The target is a bacterial transcriptional regulator: MTTAPQACERLLRPADVMRLLGIKKTKLYSCIKSGRIPEPQRLTSRSVCWPESSIKAIVEDIKTGQLVL

The starting antibody Fv, numbered sequentially along each chain: VH: QVQLQQSGPGLVKPSQTLSLTCGISGDSISDTSAAWNWLRQSPSRGLEWLGRTFYHSKWQNDYAVSMKSRITINPDTSRNQFSLQLNSVTPEDTAVYYCARIRFILDENSPPLQVVWGRGTLVTVSS VL: QSVLTQPPSASGTPGQRVTISCSGSSSNIRIHNVNWYQQVPGKPPKLLIYYNNQRPSGVSDRFSGSKSGTSASLAISGLQSEDEADYYCEATVASTGDTVFGGGTKLTVL

Here is the predicted structure of the unmutated complex.
């Protein structure tokens, strides 16, 4: 049985997501609006984020050709 | 406050086109913070999202995969309304049809999610 | 069959706590947020919970939501007769961007 704690879920800021996907803010918003990227969760009153696992799943779908941004 | 007014015939014959219109008051259809959706509800299939239109750099349309071959949603900026056309209807398309305004959440400046529904229009597909 | 699976019915007595499940998959609930709608007969659905656990203005704190893995749950505490309604979960399918709903749960207050 795996007893090691799952590594803490890394939270990615908009800049991190844009860098990882190679897109700018206009495209990020377009993708959020189309459902290709999930809407962010509020992290603080002044910030939003995504779980890294969600963004990694998107990257995998792009790599397999199942998703085009 | 935003309100949606639906109109269109309540009876459509099989194989014809179902056409509905949703008028908008209290907001502009060109409001980039929102999407303009059509949904329907029937006892056999429950709630179904059909598609939407929204403006982001240009007019965008998203249609449910199951509906893509038969559906068109058009914005009408001059009348501040949007329409649904569903081609080749069968009795399985009998449902209450709703339009809805759903705001996007994009960043830290986005307000809480709001969903405004029209009252619904029963459309019966029958000979 | 719905992409999101809900029990077709649930029941409870006044004052009790009821939960309604919503089962999805890695293609939707794992990646995307879950919304919940309440529908009283003859009326359009009303947003009850958004983004897994957020309450819109005007929704009682007796309603709460949660998400874990590929599943979500709506909980109603202090059950009241007014809570008798249909409840739907909703999420986005990641690969297509489609909005999908659960089949709905009819809640009866005994």

Every structure and outcome here comes from prediction, and no binding was measured.

Q: Is binding likely to be reinforced by glycine in place of heavy Ile105 and arginine in place of light Ala94?

A: Yes, likely reinforced, and this mutant becomes the reference. In CDR-L3, alanine only grazed the target, whereas arginine forms a salt bridge with target Asp61 and a hydrogen bond to the backbone of target Ala57. Glycine gives up isoleucine's CDR-H3 contacts with target Glu39. The charge pairing plausibly helps, though neither mutation is tested alone.

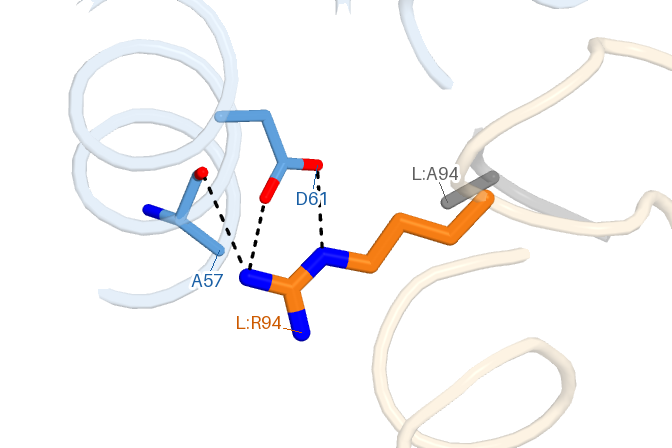
Arginine in place of light Ala94 near target Ala57 and Asp61, with the old side chain gray, the new one orange and the target blue. In every panel, a dashed line is a polar contact in that particular model; the text counts only contacts that most of the models share.

Q: With alanine in place of heavy Arg52 and leucine in place of heavy Phe104, would predicted binding strengthen?

A: No, it would weaken greatly, and the reference stands. Arg52, in CDR-H2, lay against target Ser34 and hydrogen-bonded to its backbone, while Phe104, in CDR-H3, rested on target Lys33 and Glu39. The mutant cannot be placed reliably on the target, so its contacts are unknown.

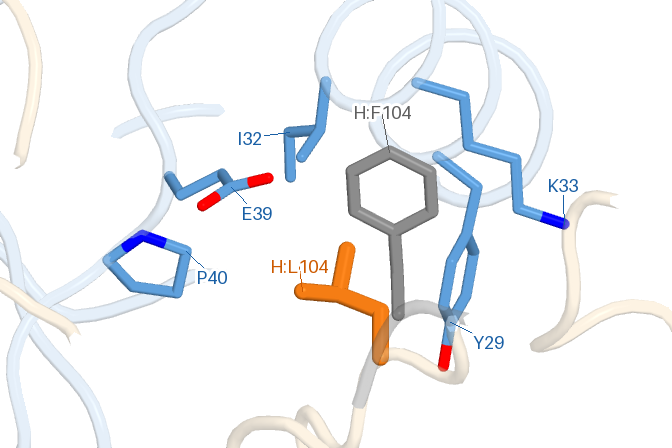
Leucine in place of heavy Phe104, with target Tyr29, Ile32, Lys33, Glu39 and Pro40.

Q: Claim: valine in place of heavy Ala34 and phenylalanine in place of light His32 improve predicted binding. Agree or disagree?

A: Agree, and both are carried forward. In CDR-L1, histidine touched target Pro38, and phenylalanine covers target Gly35 too. Glycine and proline offer a surface that should suit a flat, nonpolar ring. Valine keeps alanine's backbone hydrogen bond from CDR-H1 to target Lys33, and its share of the gain is unclear.

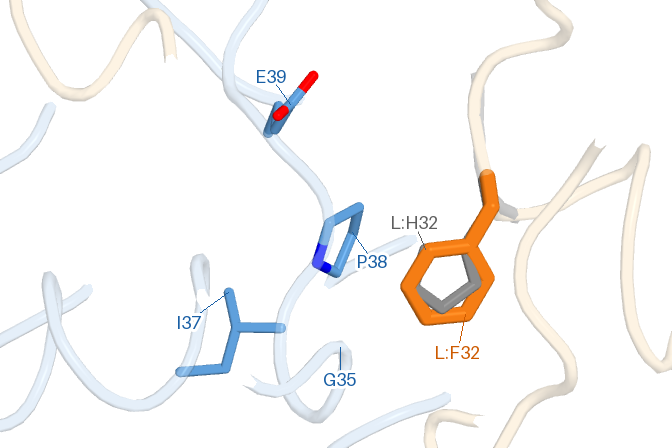
Phenylalanine in place of light His32, with target Gly35, Ile37, Pro38 and Glu39.

Q: Is the interaction likely to be reinforced by glutamine in place of heavy His56 and tyrosine in place of heavy Leu113?

A: Yes, likely reinforced, making this the reference. In CDR-H2, glutamine keeps histidine's hydrogen bond to target Lys33 and its contact with target Tyr29 and Ser30, while leaving Thr26 to lie against Lys33. In CDR-H3, the larger tyrosine settles against target Glu39, which leucine only brushed. Either mutation could be responsible.

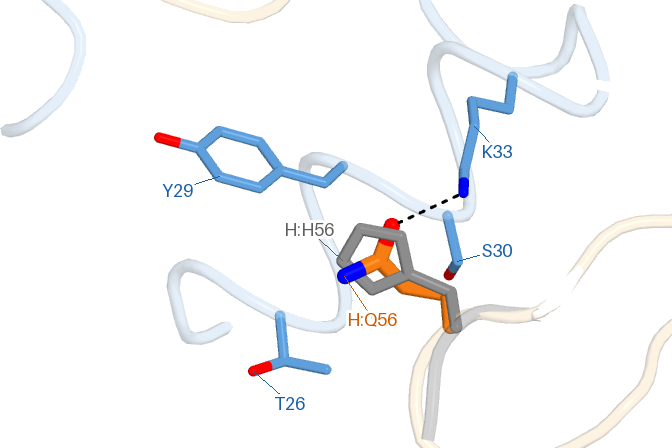
Glutamine in place of heavy His56, with target Thr26, Tyr29, Ser30 and Lys33.

Q: With aspartate in place of heavy Gln56 and phenylalanine in place of heavy Leu106, would predicted binding strengthen?

A: No, it would stay about the same, so neither is kept. Aspartate hydrogen-bonds to target Ser30 instead of Lys33. In CDR-H3, phenylalanine retains leucine's hold on target Tyr29 and Ile32 and adds Lys33. Heavy Tyr113 and light Tyr51 lose interactions with target Glu39, so gains and losses may cancel.

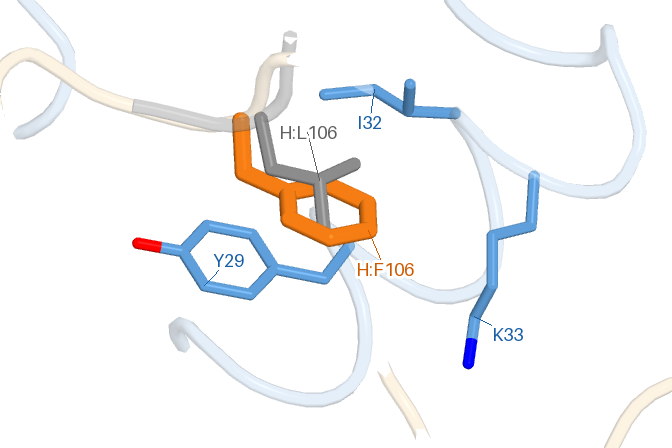
Phenylalanine in place of heavy Leu106, with target Tyr29, Ile32 and Lys33.

Q: Claim: asparagine in place of heavy Gln56 and leucine in place of heavy Phe104 improve predicted binding. Agree or disagree?

A: Disagree; it is about equal, and the reference stays. Asparagine hydrogen-bonds to the target's Thr26 backbone instead of Lys33. Leucine meets target Lys33 and Glu39 as phenylalanine did. Its tolerance here suggests that losing heavy Arg52 drove the earlier collapse.

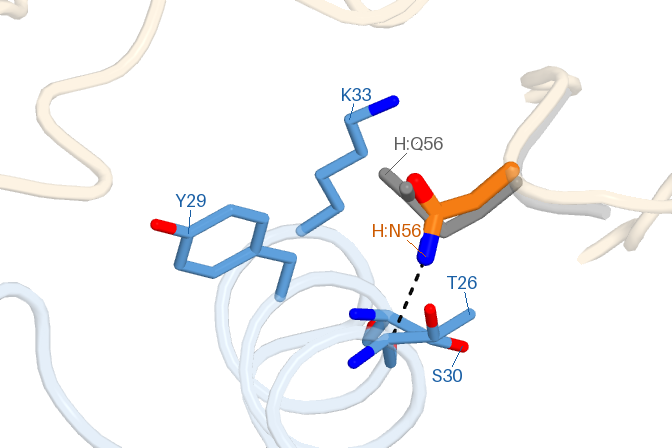
Asparagine in place of heavy Gln56, with target Thr26, Tyr29, Ser30 and Lys33.

Q: Is binding likely to be reinforced by alanine in place of heavy Tyr113 and histidine in place of light Phe32?

A: No, likely undermined, and both are dropped. Alanine loses tyrosine's contact with target Glu39. Histidine still meets target Gly35 and Pro38, even hydrogen-bonding to the Gly35 backbone, but lets go of Ile37. Reduced packing at either site could explain the decline.

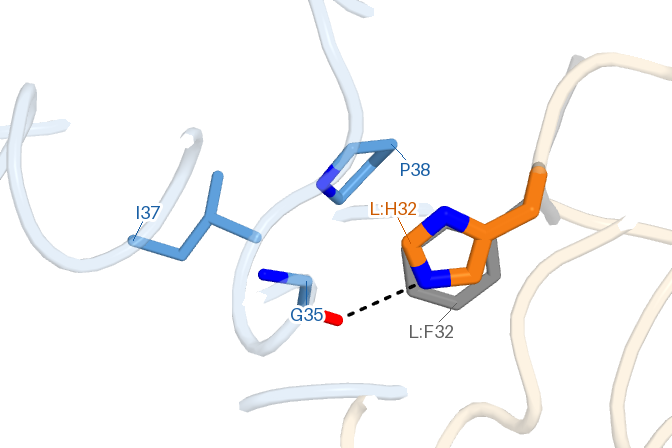
Histidine in place of light Phe32, with target Gly35, Ile37 and Pro38.

Q: With isoleucine in place of heavy Tyr113 and alanine in place of light Arg94, would predicted binding strengthen?

A: No, it would weaken, so the reference holds. Isoleucine only skims target Glu39, where tyrosine sat closely. Alanine, short and uncharged, forfeits the salt bridge to target Asp61 and the hydrogen bond to target Ala57. Both losses may matter.

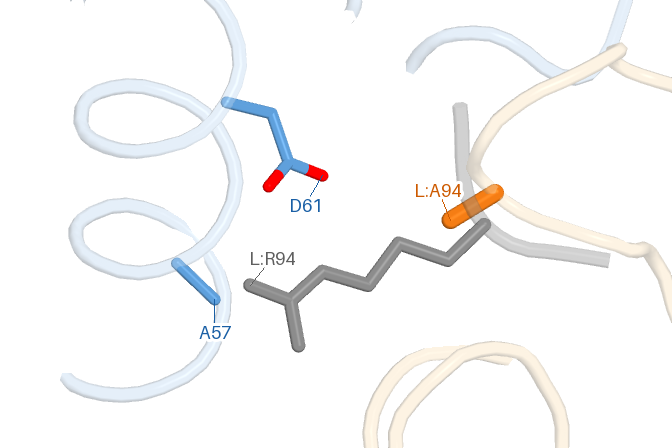
Alanine in place of light Arg94, with target Ala57 and Asp61.

Q: Claim: lysine in place of heavy Ser57 and threonine in place of light Ile31 improve predicted binding. Agree or disagree?

A: Disagree; it is about equal, and neither is adopted. In CDR-H2, lysine reaches target Thr26, which serine hardly met. In CDR-L1, the smaller threonine keeps target Ser54 but loses Pro38 and Ala57, perhaps offsetting that gain.

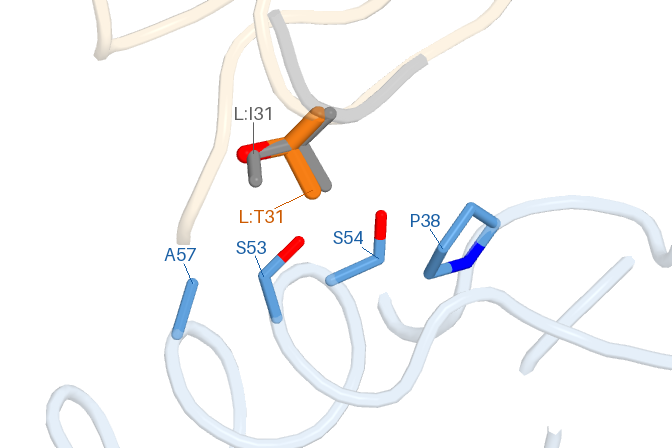
Threonine in place of light Ile31, with target Pro38, Ser53, Ser54 and Ala57.

Q: Is binding likely to be reinforced by glutamate in place of heavy Tyr55 and lysine in place of light Arg94?

A: No, likely left as is, and the reference remains. Heavy position 55, in CDR-H2, keeps its backbone hydrogen bond to target Lys33. Lysine loses target Ala57 but preserves the salt bridge to Asp61, suggesting that positive charge is what counts there.

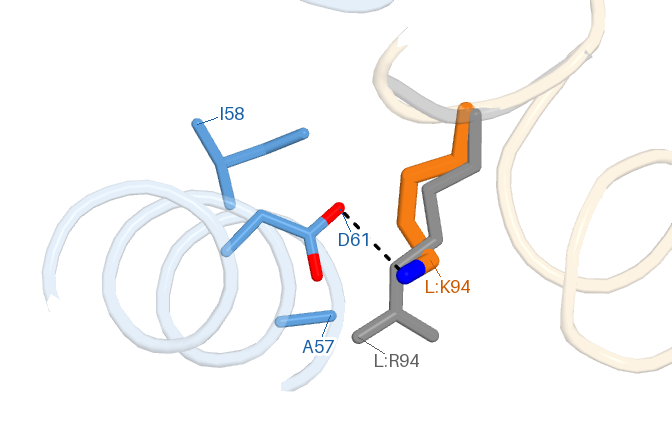
Lysine in place of light Arg94, with target Ala57, Ile58 and Asp61.

Q: With glutamine in place of heavy Tyr55 and glutamine in place of light Ser95, would predicted binding strengthen?

A: No, it would stay about level, so neither is retained. The backbone bond to target Lys33 again survives. In CDR-L3, glutamine keeps serine's contact with target Gln66 and adds a hydrogen bond to Asp61. Neighboring light Arg94 loses packing against target Ala57 and Asp61, so the two may compete for room.

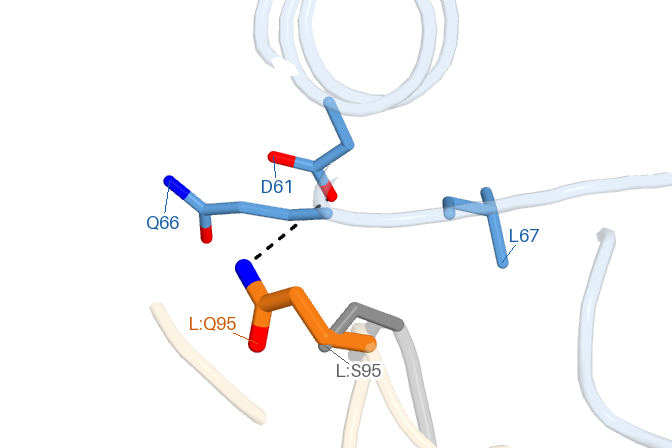
Glutamine in place of light Ser95, with target Asp61, Gln66 and Leu67.

Q: Claim: serine in place of heavy Gln56 and asparagine in place of heavy Ser57 improve predicted binding. Agree or disagree?

A: Disagree; it is about equal, leaving the reference unchanged. Serine still hydrogen-bonds to target Lys33 but no longer reaches Tyr29, while asparagine gains contact with target Thr26. Heavy position 56 seems to accept various polar side chains.

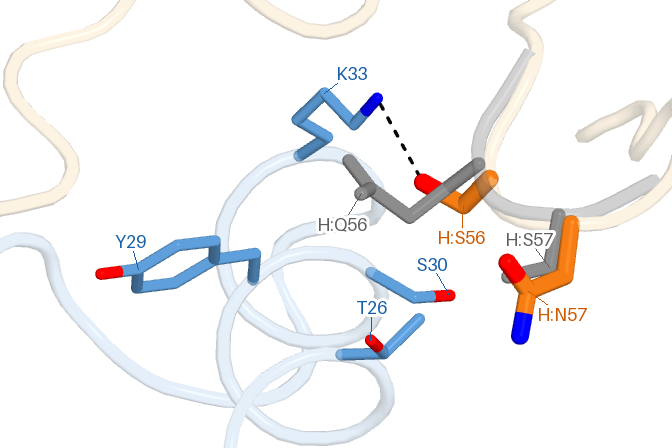
Serine in place of heavy Gln56 and asparagine in place of heavy Ser57, with target Thr26, Tyr29, Ser30 and Lys33.

Q: Is binding likely to be reinforced by phenylalanine in place of heavy Tyr55 and leucine in place of light Phe32?

A: No, likely undermined, and the mutant is set aside. The backbone bond to target Lys33 persists, but leucine touches only target Pro38, abandoning Gly35 and Ile37. Since heavy position 55 tolerated larger changes, the lost light-chain ring is the likelier cause.

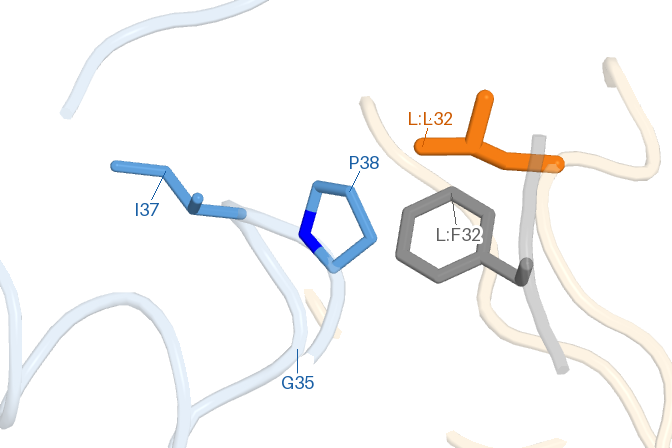
Leucine in place of light Phe32, with target Gly35, Ile37 and Pro38.

Q: With serine in place of heavy Thr32 and serine in place of light Asn33, would predicted binding strengthen?

A: No, it would stay much the same, and the reference is kept. In CDR-H1, serine makes threonine's backbone hydrogen bond to target Lys33. In CDR-L1, asparagine only grazed target Glu39, so losing that contact probably costs little.

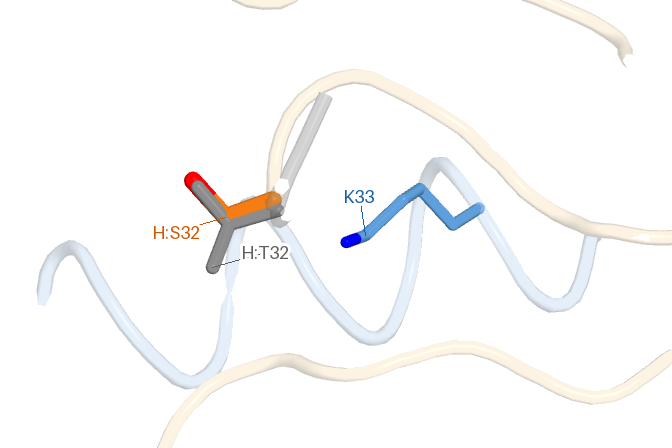
Serine in place of heavy Thr32, with target Lys33.

Q: Claim: threonine in place of light Ile31 and leucine in place of light Phe32 improve predicted binding. Agree or disagree?

A: Disagree; it is predicted to bind worse and is discarded. Threonine retains only target Ala57 and leucine just brushes target Gly35, so neither covers Pro38. This threonine was tolerated earlier, whereas both mutants with this leucine fall back, implicating the loss of phenylalanine.

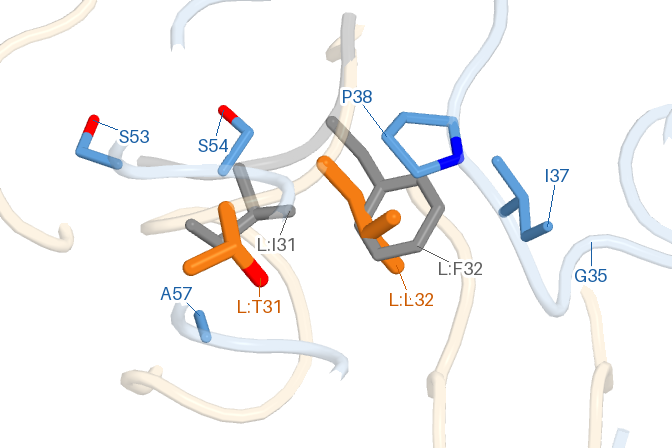
Threonine in place of light Ile31 and leucine in place of light Phe32, with target Gly35, Ile37, Pro38, Ser53, Ser54 and Ala57.

The best design carries heavy Val34, Gln56, Gly105 and Tyr113 with light Phe32 and Arg94, and is predicted to bind far better than the start: VH: QVQLQQSGPGLVKPSQTLSLTCGISGDSISDTSVAWNWLRQSPSRGLEWLGRTFYQSKWQNDYAVSMKSRITINPDTSRNQFSLQLNSVTPEDTAVYYCARIRFGLDENSPPYQVVWGRGTLVTVSS VL: QSVLTQPPSASGTPGQRVTISCSGSSSNIRIFNVNWYQQVPGKPPKLLIYYNNQRPSGVSDRFSGSKSGTSASLAISGLQSEDEADYYCEATVRSTGDTVFGGGTKLTVL

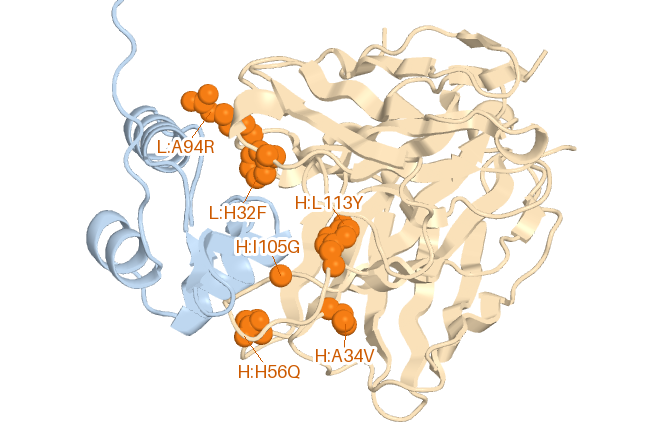
The final complex, with the target pale blue, the binder pale orange and side chains that differ from the start as orange spheres.

The predictions favor phenylalanine at light 32 over the target's Gly35, Ile37 and Pro38, and arginine or lysine at light 94 opposite target Asp61. They also favor keeping heavy Arg52 at the backbone of target Lys33 and Ser34, and probably tyrosine at heavy 113 beside target Glu39. Around the target's Tyr29–Lys33 stretch, large nonpolar residues suit heavy 104 and 106, and several polar ones suit heavy 56. Heavy 32 and 55 bond through their backbones and seem less particular.

These preferences are inferred from paired mutations. They argue against alanine at heavy 52 or light 94, leucine or histidine at light 32, and shrinking heavy Tyr113.